# Varying a nanobody against a DUF488 protein

The target was a DUF488 domain-containing protein from Bacilli.

Target sequence: MAIKVKRIYDDKAEDDGVRVLVDRVWPRGISKENANLDEWLKNIGPTKELREWFNHDADKFEDFKKKYIKELENNDEQNEELKTLEGMVKDARKDVIILFGAKDEKHNQAVVLQSYLKDQGYK

Starting nanobody, numbered sequentially along its chain: EVQLVESGGGLVQPGRSLTLSCAASGFESDIGRSGWYRQAPGKQRELVAAILRFTIIYADSVKGRFTISRDNAKNSIYLQMNSLRPEDTALYYCAAKDREHLGKKYWGQGTQVTVSS

Co-folded model of the target and the binder:
């Protein structure tokens, strides 16, 4: 079992495991049917304030990571969704695919979540 | 109108069992993700157990002792709590989402569980 990140717009692979969307806002241009999700963890996403501050600015990514982790640890709704994701990863018999909508595949919340989970000892 | 009503809480001795029930009503579609959460005084609310479409998850602290189940015919969600410990003392909440995955989550008012000698 591995924790992977993937754009929701990329084609579903036959060996994709559990598919979990971590965007707070539903991605534009994709239907619920075409998304092929097992779960949408809407409330795990960064708050509106943090998203607007970050504005996809790669230069802010290290600060974004710190701020986002602080939100995840201190905001009840985000923390509850984080615990749900941790539970999925811990008990998964298949890979867990963390899906995101952003074009920047290196500087987004899914990458932060993957790194966070690996640092907690999940693989 | 959607309602979730918990019952079955109470005062019990360590090592004993309780079953919590959550009666759901007013959902227009099938119930999606559902679960039990708890909050002890001075602590953050935490997930205890949840039923997802593809799996059931448990917090580490309750795994092996608690069992979540759902009876769709009765629109009810249950938490069987065995081998109760003082640290299980908390206000227990039922929560459930609409199956359409719209992100809307409904909460009950909670039922108190106290584990003490």
């Amino acid at each position: 079992m591995a924790i992977k990140v993937k754009r929701i717009y990329d084609d579903k692979a036959e060996d994709d495991g559990v598919r979990v969307l971590v965007d707070r806002v539903w991605p534009r241009g994709i239907s619920k049917e075409n998304a092929n999700l097992d779960e949408w963890l809407k409330n795990i996403g960064p708050t509106k304030e943090l998203r607007e501050w970050f504005n996809h600015d790669a230069d802010k990514f290290e600060d974004f990571k710190k701020k986002y982790i602080k939100e995840l640890e201190n905001n009840d709704e985000q923390n509850e969704e984080l615990k749900t994701l941790e539970g999925m990863v811990k008990d998964a018999r298949k890979d867990v695919i963390i899906l995101f909508g952003a074009k920047d595949e290196k500087h987004n919340q899914a990458v932060v979540l993957q790194s966070y989970l690996k640092d907690q000892g999940y693989k | 109108e959607v309602q979730l009503v918990e019952s079955g809480g109470g005062l019990v001795q360590p090592g004993r069992s309780l079953t919590l029930s959550c009666a759901a009503s007013g959902f227009e579609s099938d119930i999606g993700r559902s679960g039990w959460y708890r909050q002890a005084p001075g602590k953050q609310r935490e997930l205890v157990a949840a039923i997802l479409r593809f799996t059931i998850i448990y917090a580490d602290s309750v795994k092996g002792r608690f069992t979540i189940s759902r009876d769709n015919a009765k629109n009810s969600i249950y938490l069987q709590m065995n081998s109760l410990r003082p640290e299980d003392t908390a206000l227990y909440y039922c929560a459930a989402k609409d199956r359409e995955h719209l992100g809307k989550k409904y909460w009950g008012q909670g039922t108190q569980v106290t584990v003490s000698s």

All structures and effects on binding here are computed predictions, not measurements.

## Round 1: L52V + F54L + H101F

Predicted engagement of the target by the L52V + F54L + H101F variant waned sharply. In the starting template, CDR2 residues L52 and F54 rested against target M88 and D38, while H101 in CDR3 had no consistent partner. The variant could not be placed reliably on the target. Shrinking both CDR2 side chains may have loosened the fit, though no substitution was tested alone.

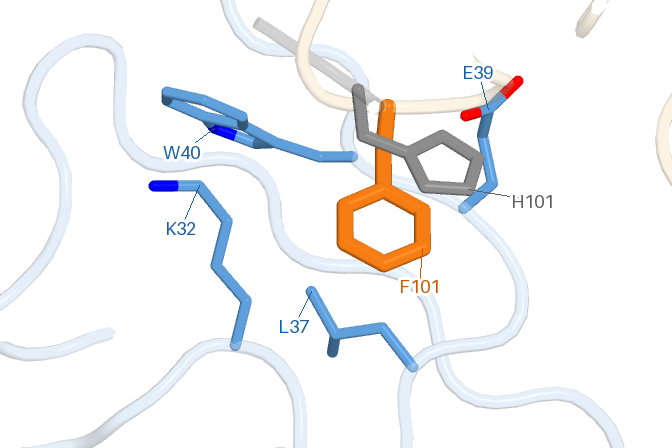
H101F near target K32, L37, E39 and W40, with the old side chain gray, the new one orange and target residues blue. The close-ups each come from a single predicted structure, whose polar contacts are dashed; the text counts only contacts that most of the models share.

## Round 2: R33K + K97T

With R33K + K97T, modelled binding suffered badly. The template's R33, in CDR1, lay against target E39 and formed a salt bridge with E81, while its K97, in CDR3, grazed target W40. No dependable binding mode emerged, leaving the cause unclear.

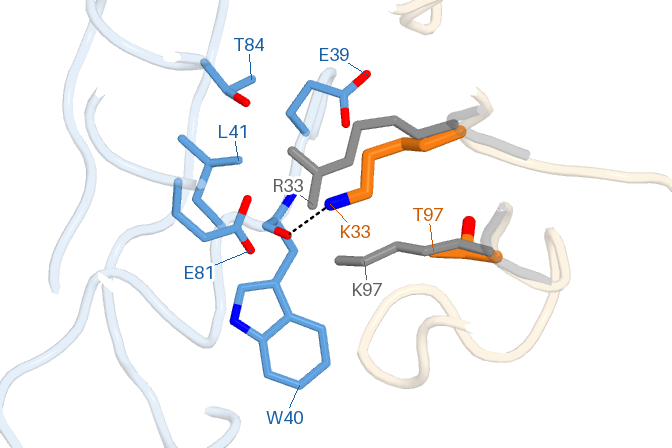
R33K + K97T near target E39, W40, E81 and T84.

## Round 3: H101D + L102M

Next came H101D + L102M, predicted to bind more tightly than the template. In CDR3, D101 formed a salt bridge with target K32, where histidine had lacked a partner. Binder L102 had only brushed target W40, whereas methionine settled against target L37, E39 and W40. Complementary charge and a longer, flexible hydrophobic chain may both have helped. This variant became the template.

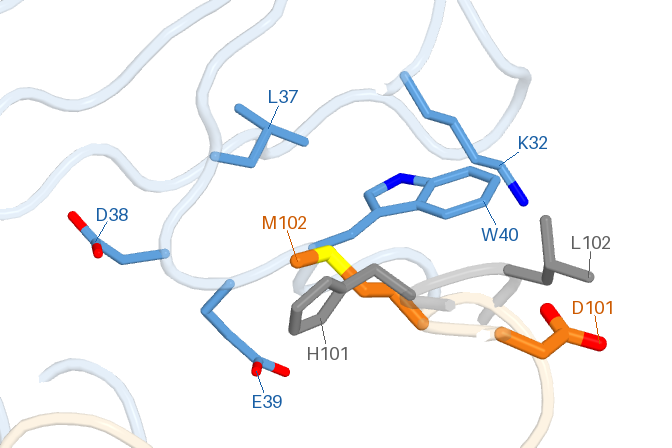
H101D + L102M near target K32, L37, E39 and W40, with the old binder laid onto the new pose.

## Round 4: L52N + I56T + M102L

Judged against the template, the L52N + I56T + M102L variant's predicted hold was far looser. Binder position 52 left target M88 and only skimmed D38, position 56 still just grazed target D91, and position 102 lost its packing against target W40. A salt bridge from binder K105 to target E81 also disappeared. Any of these losses could have contributed.

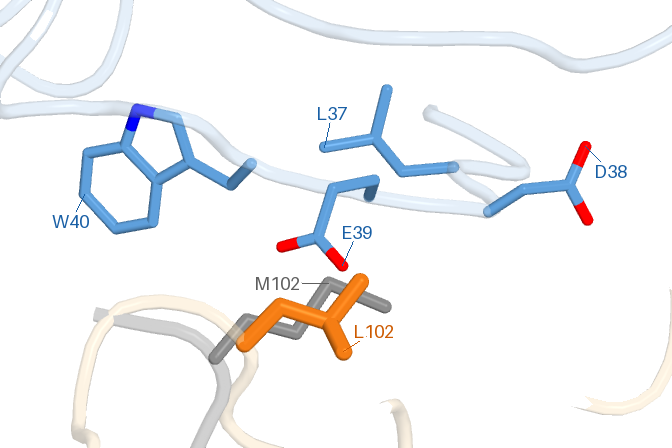
M102L near target L37, D38, E39 and W40.

## Round 5: R33Y + K104N

Computed engagement by the R33Y + K104N variant persisted essentially unchanged, and the template was kept. Binder R33, by now both packed against and salt-bridged to target E39, gave way to a tyrosine that scarcely reached target E39 and T84. Binder position 104 had no regular partner either way. The salt bridge appeared dispensable in this pose.

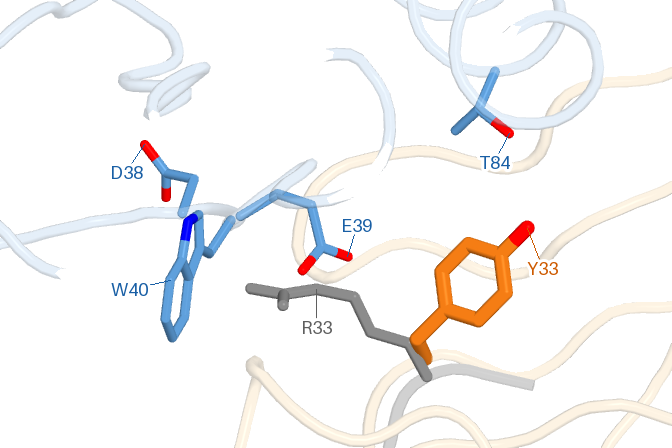
R33Y near target D38, E39, W40 and T84.

## Round 6: R33Q + R53Y + I56Y

With R33Q + R53Y + I56Y, predicted binding deteriorated greatly. In the template, R33 engaged target E39, R53 lightly touched target L37 and D38, and I56 skimmed target D91. The variant had no credible placement. Two new aromatic rings might have crowded CDR2, but the contacts did not establish this.

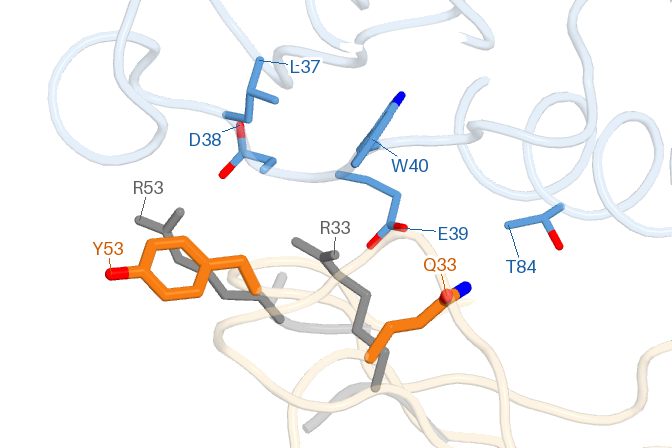
R33Q + R53Y near target L37, D38, E39, W40 and T84.

## Round 7: R33L

R33L was evaluated alone and gave a tighter predicted binder than the template. Leucine kept the packing against target E39 and gave up the salt bridge. Nonpolar contact seemed sufficient in this pose, although no new contact explained the gain. The variant became the template.

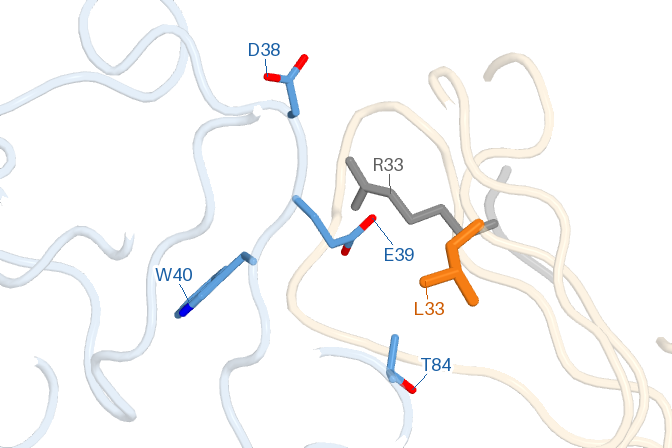
R33L near target D38, E39, W40 and T84.

## Round 8: L33R + L52N + K97E

Against that template, the L33R + L52N + K97E variant's modelled hold was firmer, and all three substitutions were carried forward. The pose shifted. Binder R33 kept leucine's packing on target E39, adding salt bridges to E39 and E81 and a hydrogen bond to the W40 backbone. Binder position 52 traded target M88 for packing and a hydrogen bond with E39.

Binder K97 had bonded to target E39 and the W40 backbone, whereas glutamate put a like charge near E39. That looked unfavorable, but may have freed those partners for the arginine. Elsewhere, binder Y37 gained a hydrogen bond to target E80, and binder T55 gained one to the backbone of target G87. Credit belonged to the combination, especially as L52N had also featured in round 4.

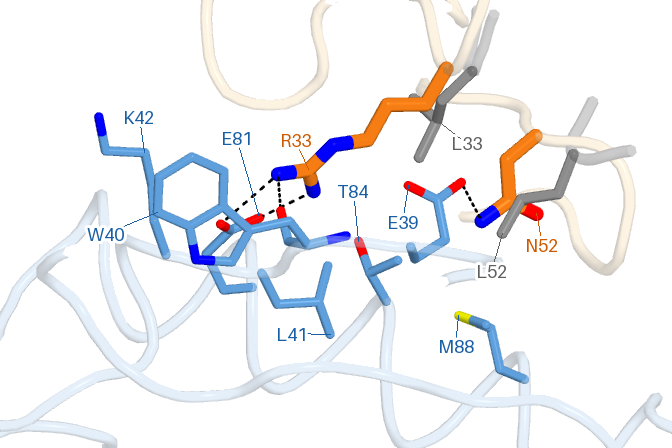
L33R + L52N near target E39, W40, E81, T84 and M88.

## Round 9: R33D + N52R + T55N

Predicted engagement by the R33D + N52R + T55N variant fell steeply, with no trustworthy pose. The template's R33 and N52 had both held target E39, and its T55 had bonded to target G87 and D91. An aspartate facing target E39 and E81 might be repelled, but its effect was not isolated.

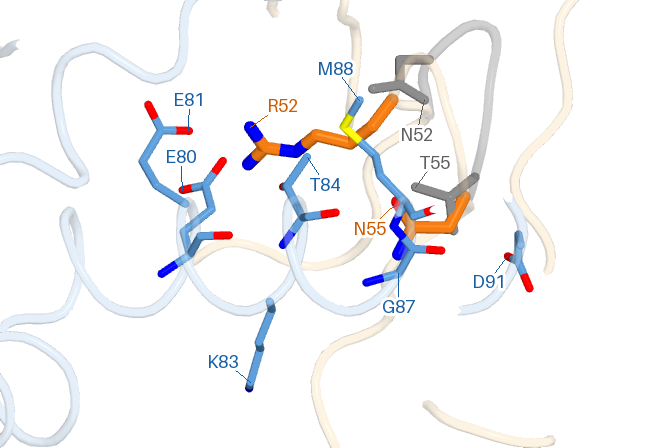
N52R + T55N near target E81, T84, G87, M88 and D91, with the variant laid onto the earlier design's pose.

## Round 10: T55N

With T55N alone, computed binding suffered heavily, and placement was again uncertain. In CDR2, T55 had nestled against target G87, M88 and D91, hydrogen-bonding to D91 and the G87 backbone. Asparagine is also polar, but it is longer and lacks threonine's methyl group, so it probably could not match that close fit against the helix.

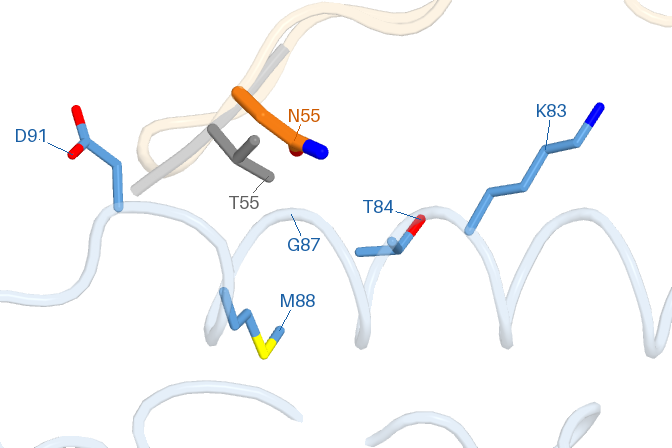
T55N near target T84, G87, M88 and D91.

## Round 11: R33Q + M102Y

The pair R33Q + M102Y yielded a far looser predicted binder than the template. Glutamine replaced arginine's bonds to target E39, E81 and W40 with a hydrogen bond to T84. Tyrosine lay against target W26, K32 and W40, abandoning methionine's contacts with L37, D38 and E39. Binder N52 also lost its hydrogen bond to target E39, suggesting wider disruption around that residue.

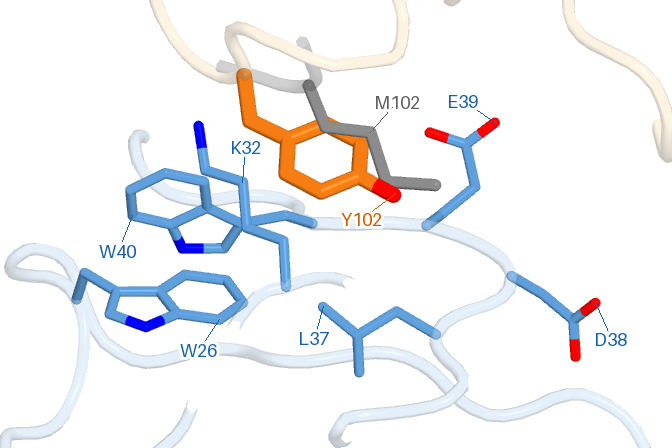
M102Y near target W26, K32, L37, E39 and W40.

## Round 12: G103L

Compared with the template, the G103L variant's expected hold was much looser, and no convincing complex emerged. Binder G103 had only brushed target W40 and K42. Glycine may have allowed a CDR3 backbone shape, or a close approach, that leucine prevented.

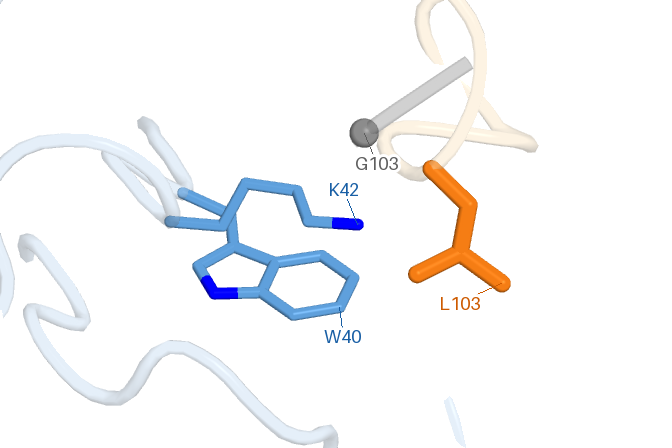
G103L near target W40 and K42.

## Round 13: R53N + D101W

Modelled engagement by the R53N + D101W variant stayed about level, so the template remained. Salt bridges from binder R53 to target D38 and from binder D101 to target K32 vanished, and neither replacement found a lasting partner. Either these bridges mattered little, or a new hydrogen bond from binder R99 to the backbone of target D38 compensated.

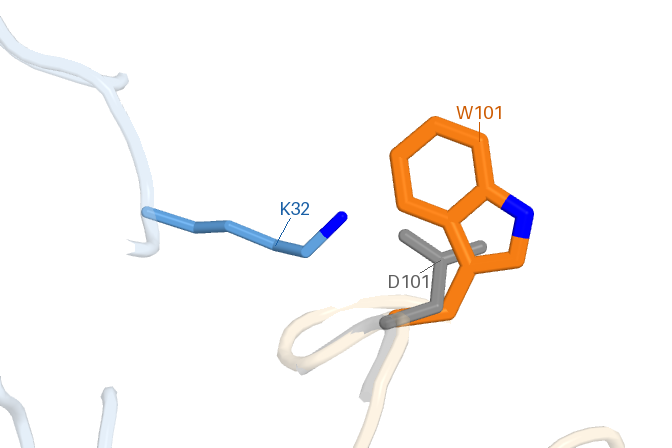
D101W near target K32.

## Round 14: M102Y

With M102Y alone, predicted binding worsened greatly. Binder M102 had stretched along target L37 through W40, its backbone hydrogen-bonded to target K32. Tyrosine instead leaned on target W26, K32 and W40, and binder R33 lost its bond to the target's W40 backbone. The rigid ring apparently could not follow this loop, which could also account for round 11.

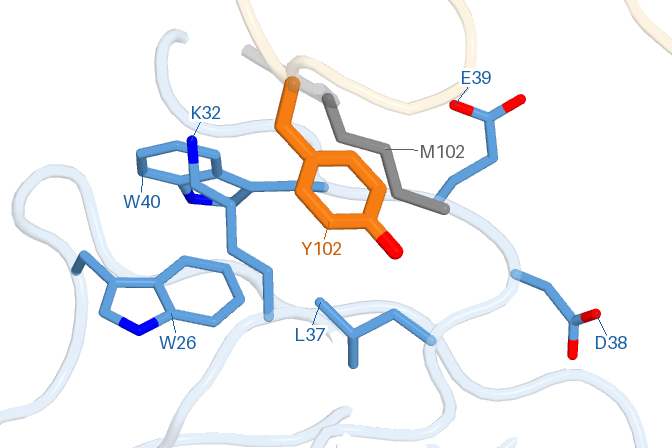
M102Y near target W26, K32, L37, D38, E39 and W40.

## Round 15: I57E + M102V

Evaluating I57E + M102V gave a much weaker predicted binder than the template, with no reliable pose. In CDR2, I57 had rested on target K83 and T84, while binder M102 covered the target's L37 to W40 loop. Charging a nonpolar contact, shortening methionine to a branched valine, or both could have been responsible.

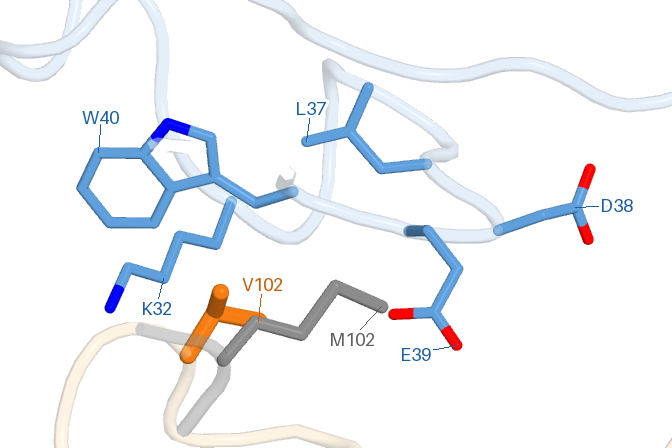
M102V near target K32, L37, E39 and W40, with the variant laid onto the earlier design's pose.

## Round 16: N52Y + I57Y + M102V

Judged against the template, the N52Y + I57Y + M102V variant's computed hold was far looser. The replaced residues had contacted target E39, the helix at K83 and T84, and the L37 to W40 loop, respectively. Bulky tyrosines and a short valine may have fitted poorly, but without a settled pose their effects could not be traced.

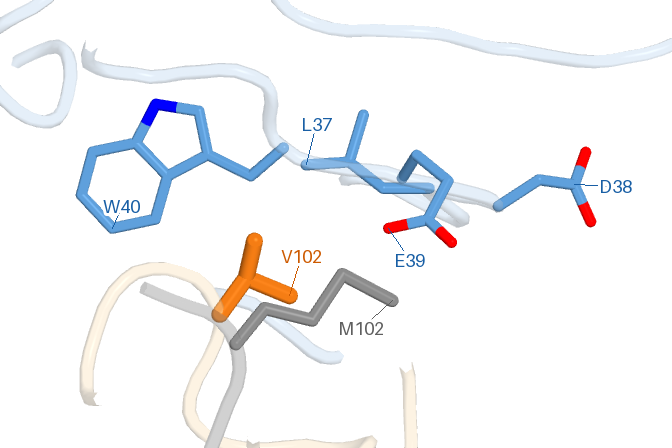
M102V near target L37, D38, E39 and W40, with the variant laid onto the earlier design's pose.

## The resulting design

The round 8 template was the best overall, predicted to bind far better than the start and with a confidently modelled interface. It differed from the start by L52N + K97E + H101D + L102M.

Final sequence: EVQLVESGGGLVQPGRSLTLSCAASGFESDIGRSGWYRQAPGKQRELVAAINRFTIIYADSVKGRFTISRDNAKNSIYLQMNSLRPEDTALYYCAAEDREDMGKKYWGQGTQVTVSS

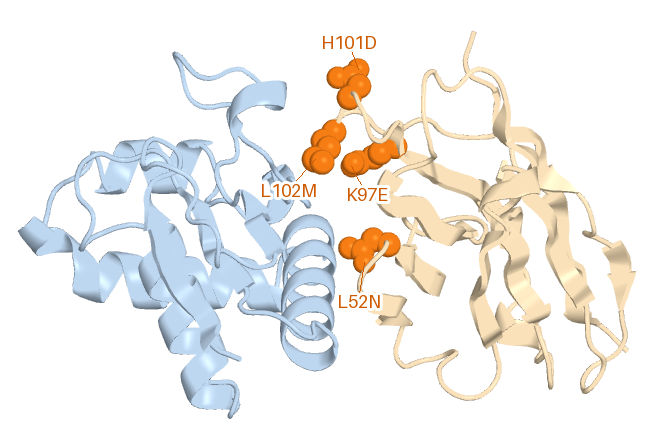
The whole final complex, with the target pale blue, the binder pale orange and side chains that differ from the start as orange spheres.

## What the predictions favored

The predictions favored a binder that gripped both the target's L37 to W40 loop and its helical surface from E80 to D91.

Along the loop, they preferred a long, flexible methionine at binder position 102, with glycine beside it at 103. In the final pose, binder R33 supplied positive charge to target E39 and E81, and the small amide of binder N52 bonded to target E39. This pairing was favored together with binder E97, whereas leucine had served better at 33 in the earlier pose.

Along the helix, they favored a compact, hydrogen-bonding threonine at binder position 55. Hydrophobic F54 and I57 in CDR2 added packing, and framework Y37 and L47 met target E80. The salt bridges from binder positions 53 and 101 appeared replaceable.

The clearest substitutions to avoid were T55N, M102Y and G103L, each of which greatly weakened predicted binding on its own. Valine at binder position 102, aspartate at 33, and charged or aromatic residues at 52 and 57 were also suspect, though tested only in combinations.